The target is an acylphosphatase from Eubacteriales, a small enzyme that hydrolyses acyl phosphates. The site is a mostly helical surface with adjoining loops, and the binder is a 118-residue nanobody (VHH).

Target sequence: MNRYFIKVYGRVQGVGFRFNTEYLADHFSLTGWVKNCDDGTVEIEAQGQEDDIEAFKIKIQQGNRFIKVKDVYLKKIDVLYEEKSFRIIY

Starting nanobody: ELQLVESGGGLVQAGGSLTVSCAASGRTFDIIKMGWSRQAPGKERELVAVITRYGIIAYADTVKGRFTISRDNAKNTLYLQMNSLKPEDTAMYYCAAVLADNPRVYYWGQGTQVTVSG

Numbering is sequential along each chain, not an antibody scheme. On the target, one helical stretch supplies Y23, L24, H27 and F28, and another supplies D51, D52, E54, A55, I58, K59 and Q62. Loop residues M1, S29, Q49 and E83 complete the site. All structures and binding effects here are computed predictions, not measurements.

Each variant is built on and compared with the template, meaning the best design so far, beginning with the starting nanobody.

## Variant 1: P103Y

The CDR3 swap P103Y is expected to hurt. The original proline only grazes target S29 and D52, and with tyrosine there is no reliable model of the complex. The large ring may fit poorly, or the loop may change shape, but no new contacts are available to settle this. The template keeps P103.

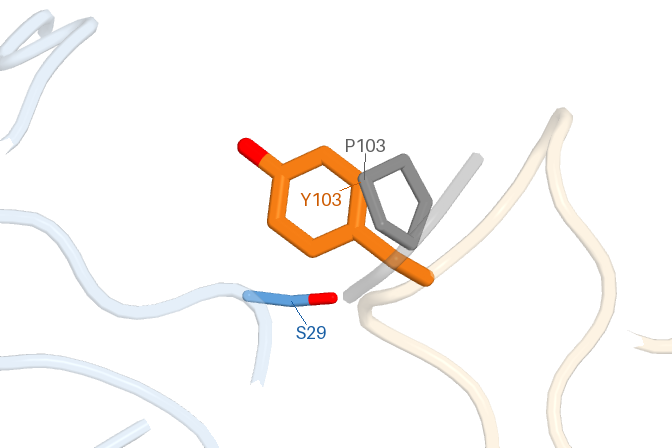
P103Y near target S29, with the old side chain in gray, the new one in orange and the target in blue. Only one of the repeated predictions is pictured each time, with dashes for its possible hydrogen bonds; the text follows the consensus of the predictions, so the two can differ.

## Variant 2: T52V

T52V, in CDR2, is predicted to be tolerated, with no real gain. The binder's threonine rests against target F28. Valine, similar in shape but with a methyl replacing the hydroxyl, keeps that contact and adds target H27. Meanwhile, binder I56 loses its contact with target K59, so the changes may offset each other. The swap is not carried forward.

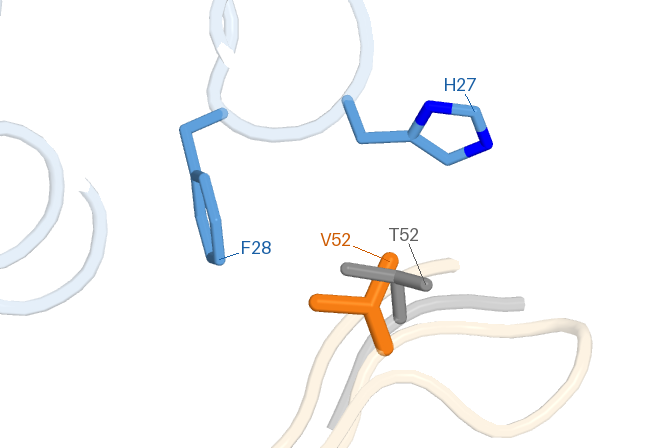
T52V beside target H27 and F28.

## Variant 3: Y106R

Y106R, in CDR3, gives a predicted gain. The tyrosine lies against target Q49 and D52 and hydrogen-bonds to D52. Arginine stays against Q49, adds a hydrogen bond to it, and forms a salt bridge with D52.

With target D51 next door, this is an acidic patch. A long, positively charged hydrogen-bond donor probably complements it better than a neutral phenol does. Y106R becomes part of the template.

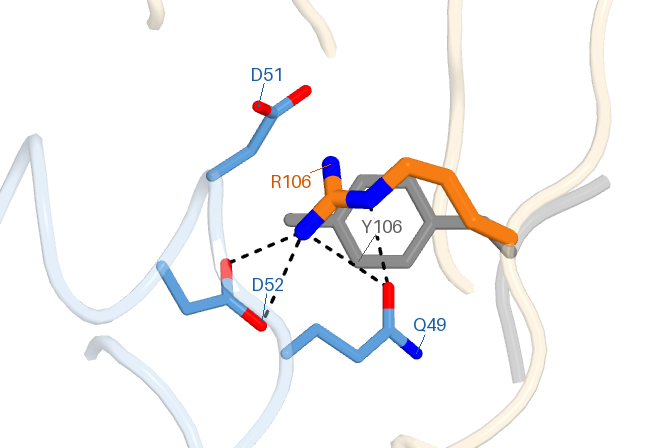
Y106R with target Q49, D51 and D52.

## Variant 4: I56D and A58I

Together, the CDR2 swaps I56D and A58I are predicted to be severely damaging. In the template, binder I56 nestles among target Y23, L24, H27, F28 and K59, while binder A58 sits against target A55 and K59. The variant cannot be placed on the target with confidence.

Aspartate brings a charge to a largely nonpolar patch, and isoleucine may be too bulky for the space alanine occupies. Either could contribute, and this variant cannot separate them. Both are dropped.

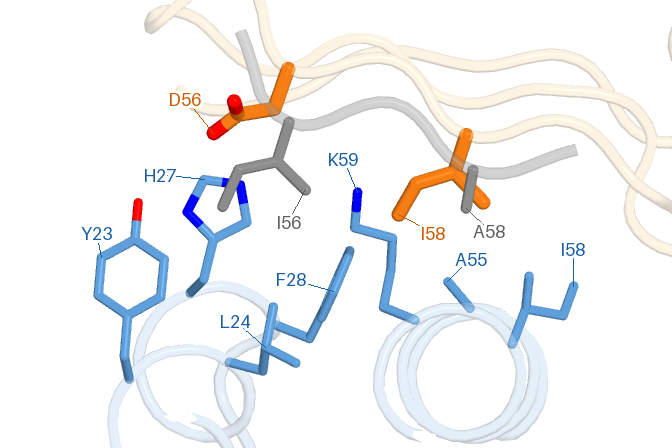
I56D and A58I with target Y23, L24, H27, F28, A55, I58 and K59.

## Variant 5: K33R

With K33R in CDR1, predicted binding is much stronger. Lysine already makes a salt bridge with target D52 and hydrogen-bonds to target S29 and the backbone of F28. Arginine retains all of this, adds a hydrogen bond to the backbone of target H27, and leans against F28.

The charge is unchanged, so the likely advantage is geometry. Arginine's flat guanidinium group spreads its donors more widely than lysine's compact tip and also offers a face for packing. The template now carries K33R and Y106R.

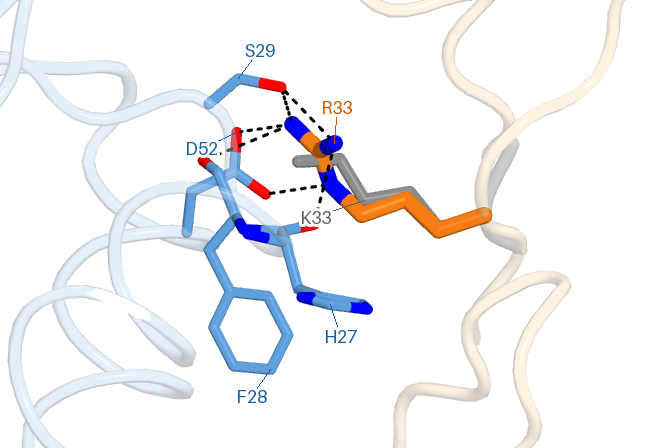
K33R with target H27, F28, S29 and D52.

## Variant 6: I56Y

Back in CDR2, I56Y scores far below the template. Tyrosine still touches target Y23, L24 and H27, but it gives up isoleucine's contacts with target F28 and K59. Binder A58 also loses contact with target I58.

An aromatic patch does not necessarily welcome another aromatic ring. The long, rigid side chain seems unable to settle where the branched one does, and it may shift the neighbouring part of CDR2. I56 stays.

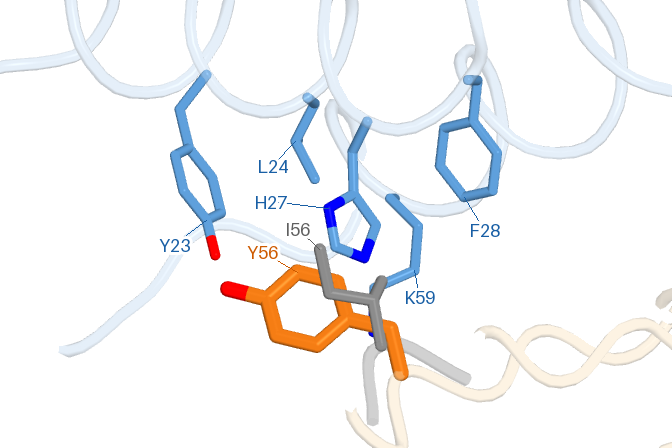
I56Y among target Y23, L24, H27, F28 and K59.

## Variant 7: V105N

The CDR3 swap V105N leaves predicted binding about the same. Valine and asparagine both merely brush target Q49, which may explain why polarity matters so little here. Binder P103 loses its contact with target S29, at no evident cost. The template is unchanged.

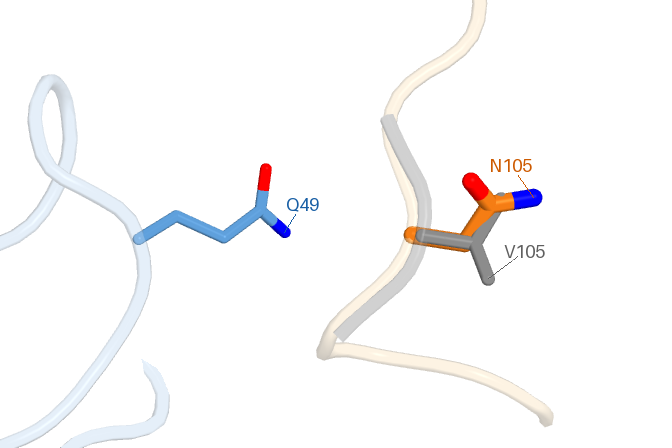
V105N near target Q49.

## Variant 8: P103V

P103V scores level with the template. In the current design, this CDR3 proline rests on target S29 and hydrogen-bonds through its backbone to target Q49. Valine preserves both interactions, suggesting that the loop can hold its position without the proline ring. The swap is not adopted.

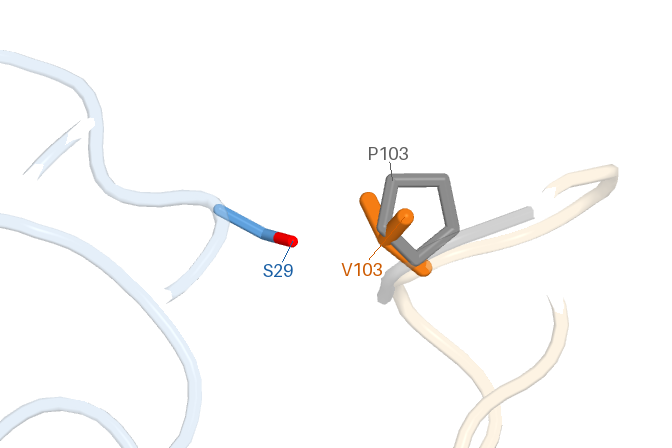
P103V beside target S29.

## Variant 9: P103N

At the same position, P103N is predicted to be neutral. Asparagine stays against target S29 and gains a hydrogen bond to it, while the backbone bond to target Q49 disappears, plausibly an even trade.

Modestly sized residues, polar or not, appear acceptable here. Bulk could explain the earlier predicted loss with tyrosine, although that swap is made on a different template. Proline remains.

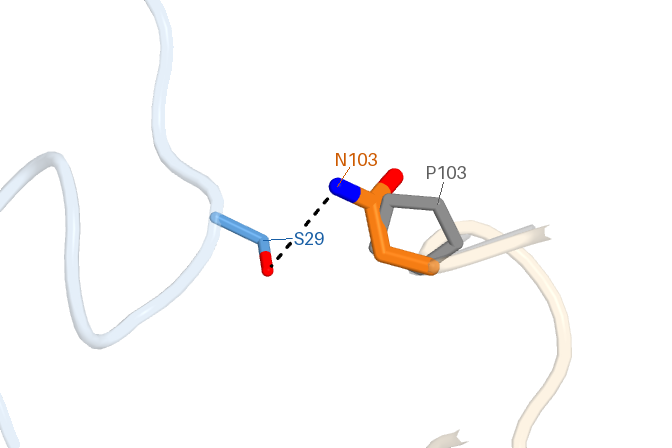
P103N beside target S29.

## Variant 10: R104N and V105N

Combining R104N and V105N in CDR3 is predicted to be tolerated, without improvement. Like arginine, binder N104 contacts target M1 and makes a backbone hydrogen bond to target Q49. Binder position 105 remains only loosely associated with Q49.

A backbone bond needs no particular side-chain charge, which probably explains why this arginine can be spared. Neither swap enters the template.

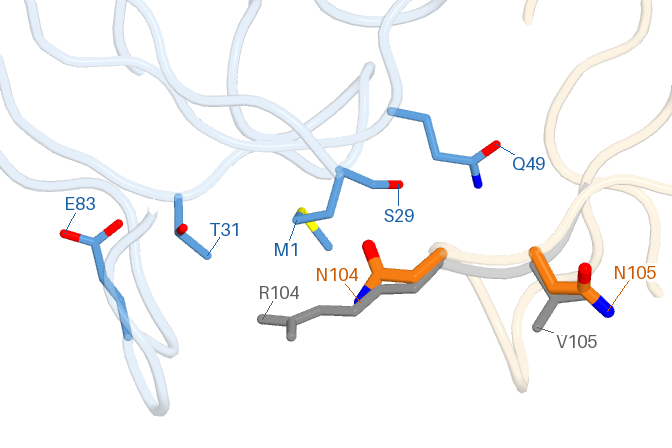
R104N and V105N with target M1, S29, T31, Q49 and E83.

## Variant 11: I56S

I56S in CDR2 brings a large predicted loss. Where isoleucine spans target Y23, L24, H27, F28 and K59, serine keeps only a glancing contact with K59. The small polar side chain presumably leaves the hydrophobic patch uncovered and offers little in return. The template retains isoleucine.

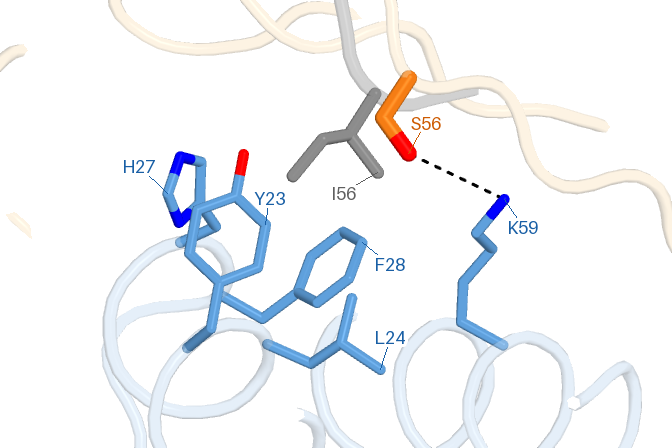
I56S with target Y23, L24, H27, F28 and K59.

## Variant 12: I56D

With I56D alone, predicted binding is weaker. Aspartate hydrogen-bonds to target Y23 and H27 and lies against Y23, but loses isoleucine's contacts with target L24, F28 and K59. The new bonds may partly compensate, which would fit a milder loss than with serine or tyrosine.

The earlier pairing with A58I fares worse, but the templates differ, so the extra damage cannot be firmly assigned to A58I. I56D is discarded.

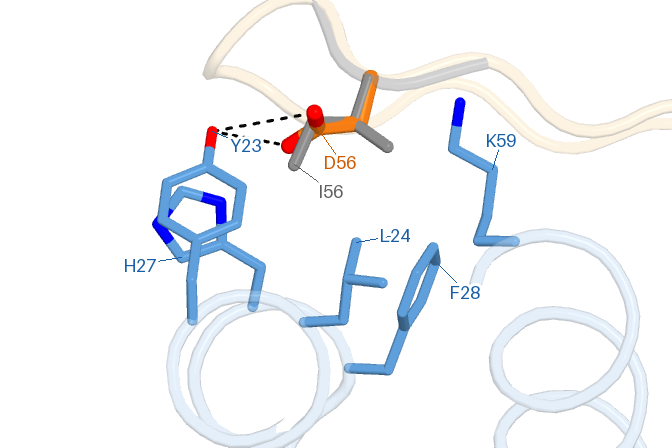
I56D with target Y23, L24, H27, F28 and K59.

## Variant 13: Y59W and R104H

Y59W in CDR2 together with R104H in CDR3 is expected to hurt. Tryptophan, like the original tyrosine, scarcely reaches target I58. Histidine keeps arginine's contact with target M1 and its backbone hydrogen bond to target Q49. The contacts therefore do not explain the loss, and neither swap can be singled out. The template stays as it is.

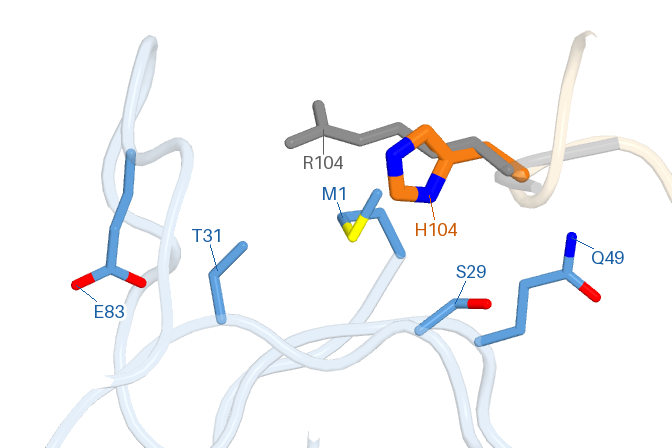
R104H with target M1, S29, T31, Q49 and E83.

## Variant 14: Y59L

Y59L makes no appreciable difference to predicted binding. Tyrosine and leucine at this CDR2 position both make only marginal contact with target I58, so the aromatic ring seems dispensable. That does not tell us whether the larger tryptophan would be tolerated alone. The binder keeps Y59.

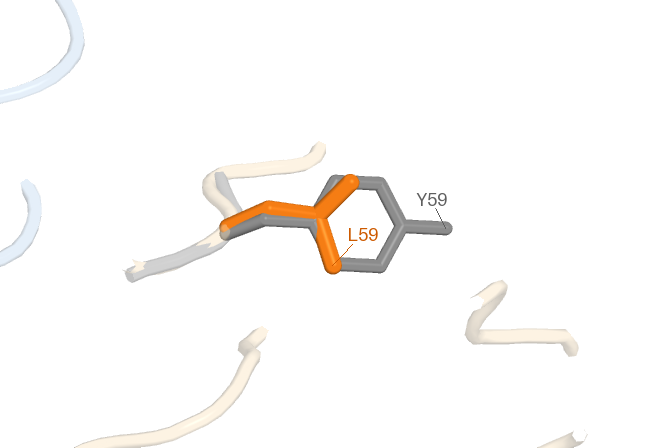
Y59L, with no target residue close enough to be drawn.

## Variant 15: R53K and Y54A

The CDR2 pair R53K and Y54A is predicted to be advantageous. Binder position 53 has no persistent target contact as either arginine or lysine. Binder Y54 lies against target H27, whereas alanine hardly reaches it.

Less contact thus accompanies a better prediction, and the contacts do not explain why. Removing the ring might let the loop settle more comfortably, but that is conjecture, and neither swap is tested alone. Both join the template.

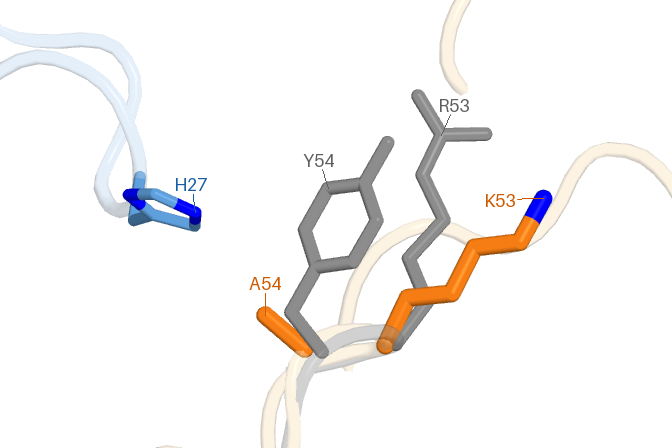
R53K and Y54A with target H27.

## Variant 16: R33A

R33A in CDR1 is expected to hurt badly. Arginine links the backbone of target H27 and F28 with target S29 and D52, and once it is replaced the prediction gives no dependable binding arrangement. Alanine's methyl can supply neither those hydrogen bonds nor the salt bridge, which supports reading R33 as an anchor. The template keeps it.

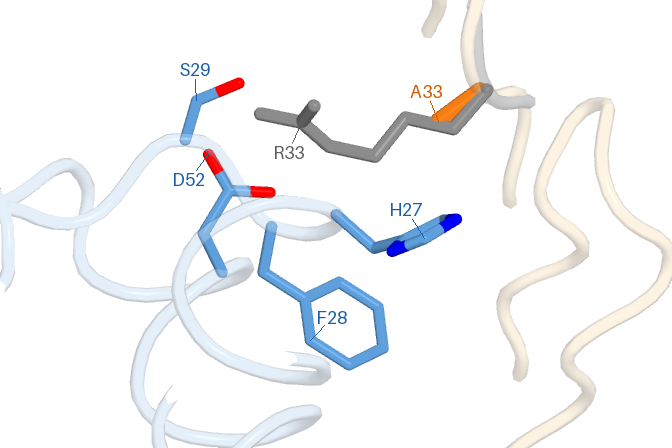
R33A with target H27, F28, S29 and D52.

## The resulting design and what the target favors

The best design carries K33R, R53K, Y54A and Y106R. It scores far above the starting nanobody, and its interface is modelled with confidence.

Final sequence: ELQLVESGGGLVQAGGSLTVSCAASGRTFDIIRMGWSRQAPGKERELVAVITKAGIIAYADTVKGRFTISRDNAKNTLYLQMNSLKPEDTAMYYCAAVLADNPRVRYWGQGTQVTVSG

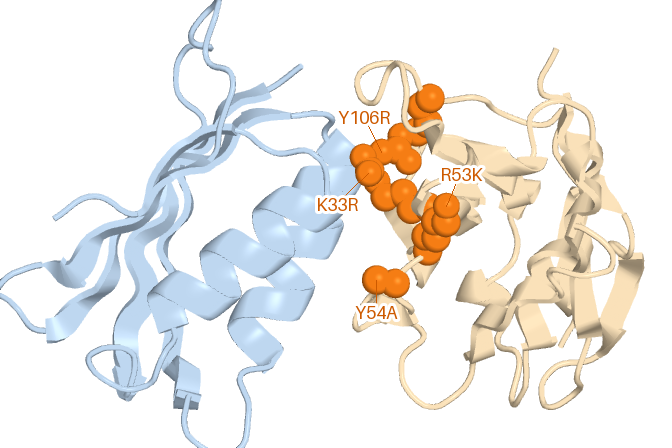
The whole final complex, with the target in pale blue, the binder in pale orange and the side chains that differ from the start as orange spheres.

The predictions favor arginine at binder positions 33 and 106, each pairing with target D52 while hydrogen-bonding nearby. R33 reaches target S29 and the backbone of H27 and F28, and R106 reaches target Q49. Charge alone seems not to be the whole story at 33, since lysine scores far below arginine.

They also favor a branched, nonpolar side chain at binder 56, covering the patch formed by target Y23, L24, H27, F28 and K59. Isoleucine scores above every replacement tried there, though no other aliphatic residue is tested.

Around these anchors, binder S37 hydrogen-bonds to target D51, binder L47 covers target D51, E54 and A55, and the backbone of binder I57 bonds to target K59. None of these is varied, so their preferences remain open. Binder A58 fits against the same helix and is never changed alone.

There is more predicted freedom at binder 52, 59 and 103 to 105, where several swaps of similar or smaller size are neutral. K53 and A54 are favored as a pair. The predictions argue against trimming R33 to alanine, putting a small polar, acidic or bulky aromatic residue at 56, introducing tyrosine at 103, or combining Y59W with R104H.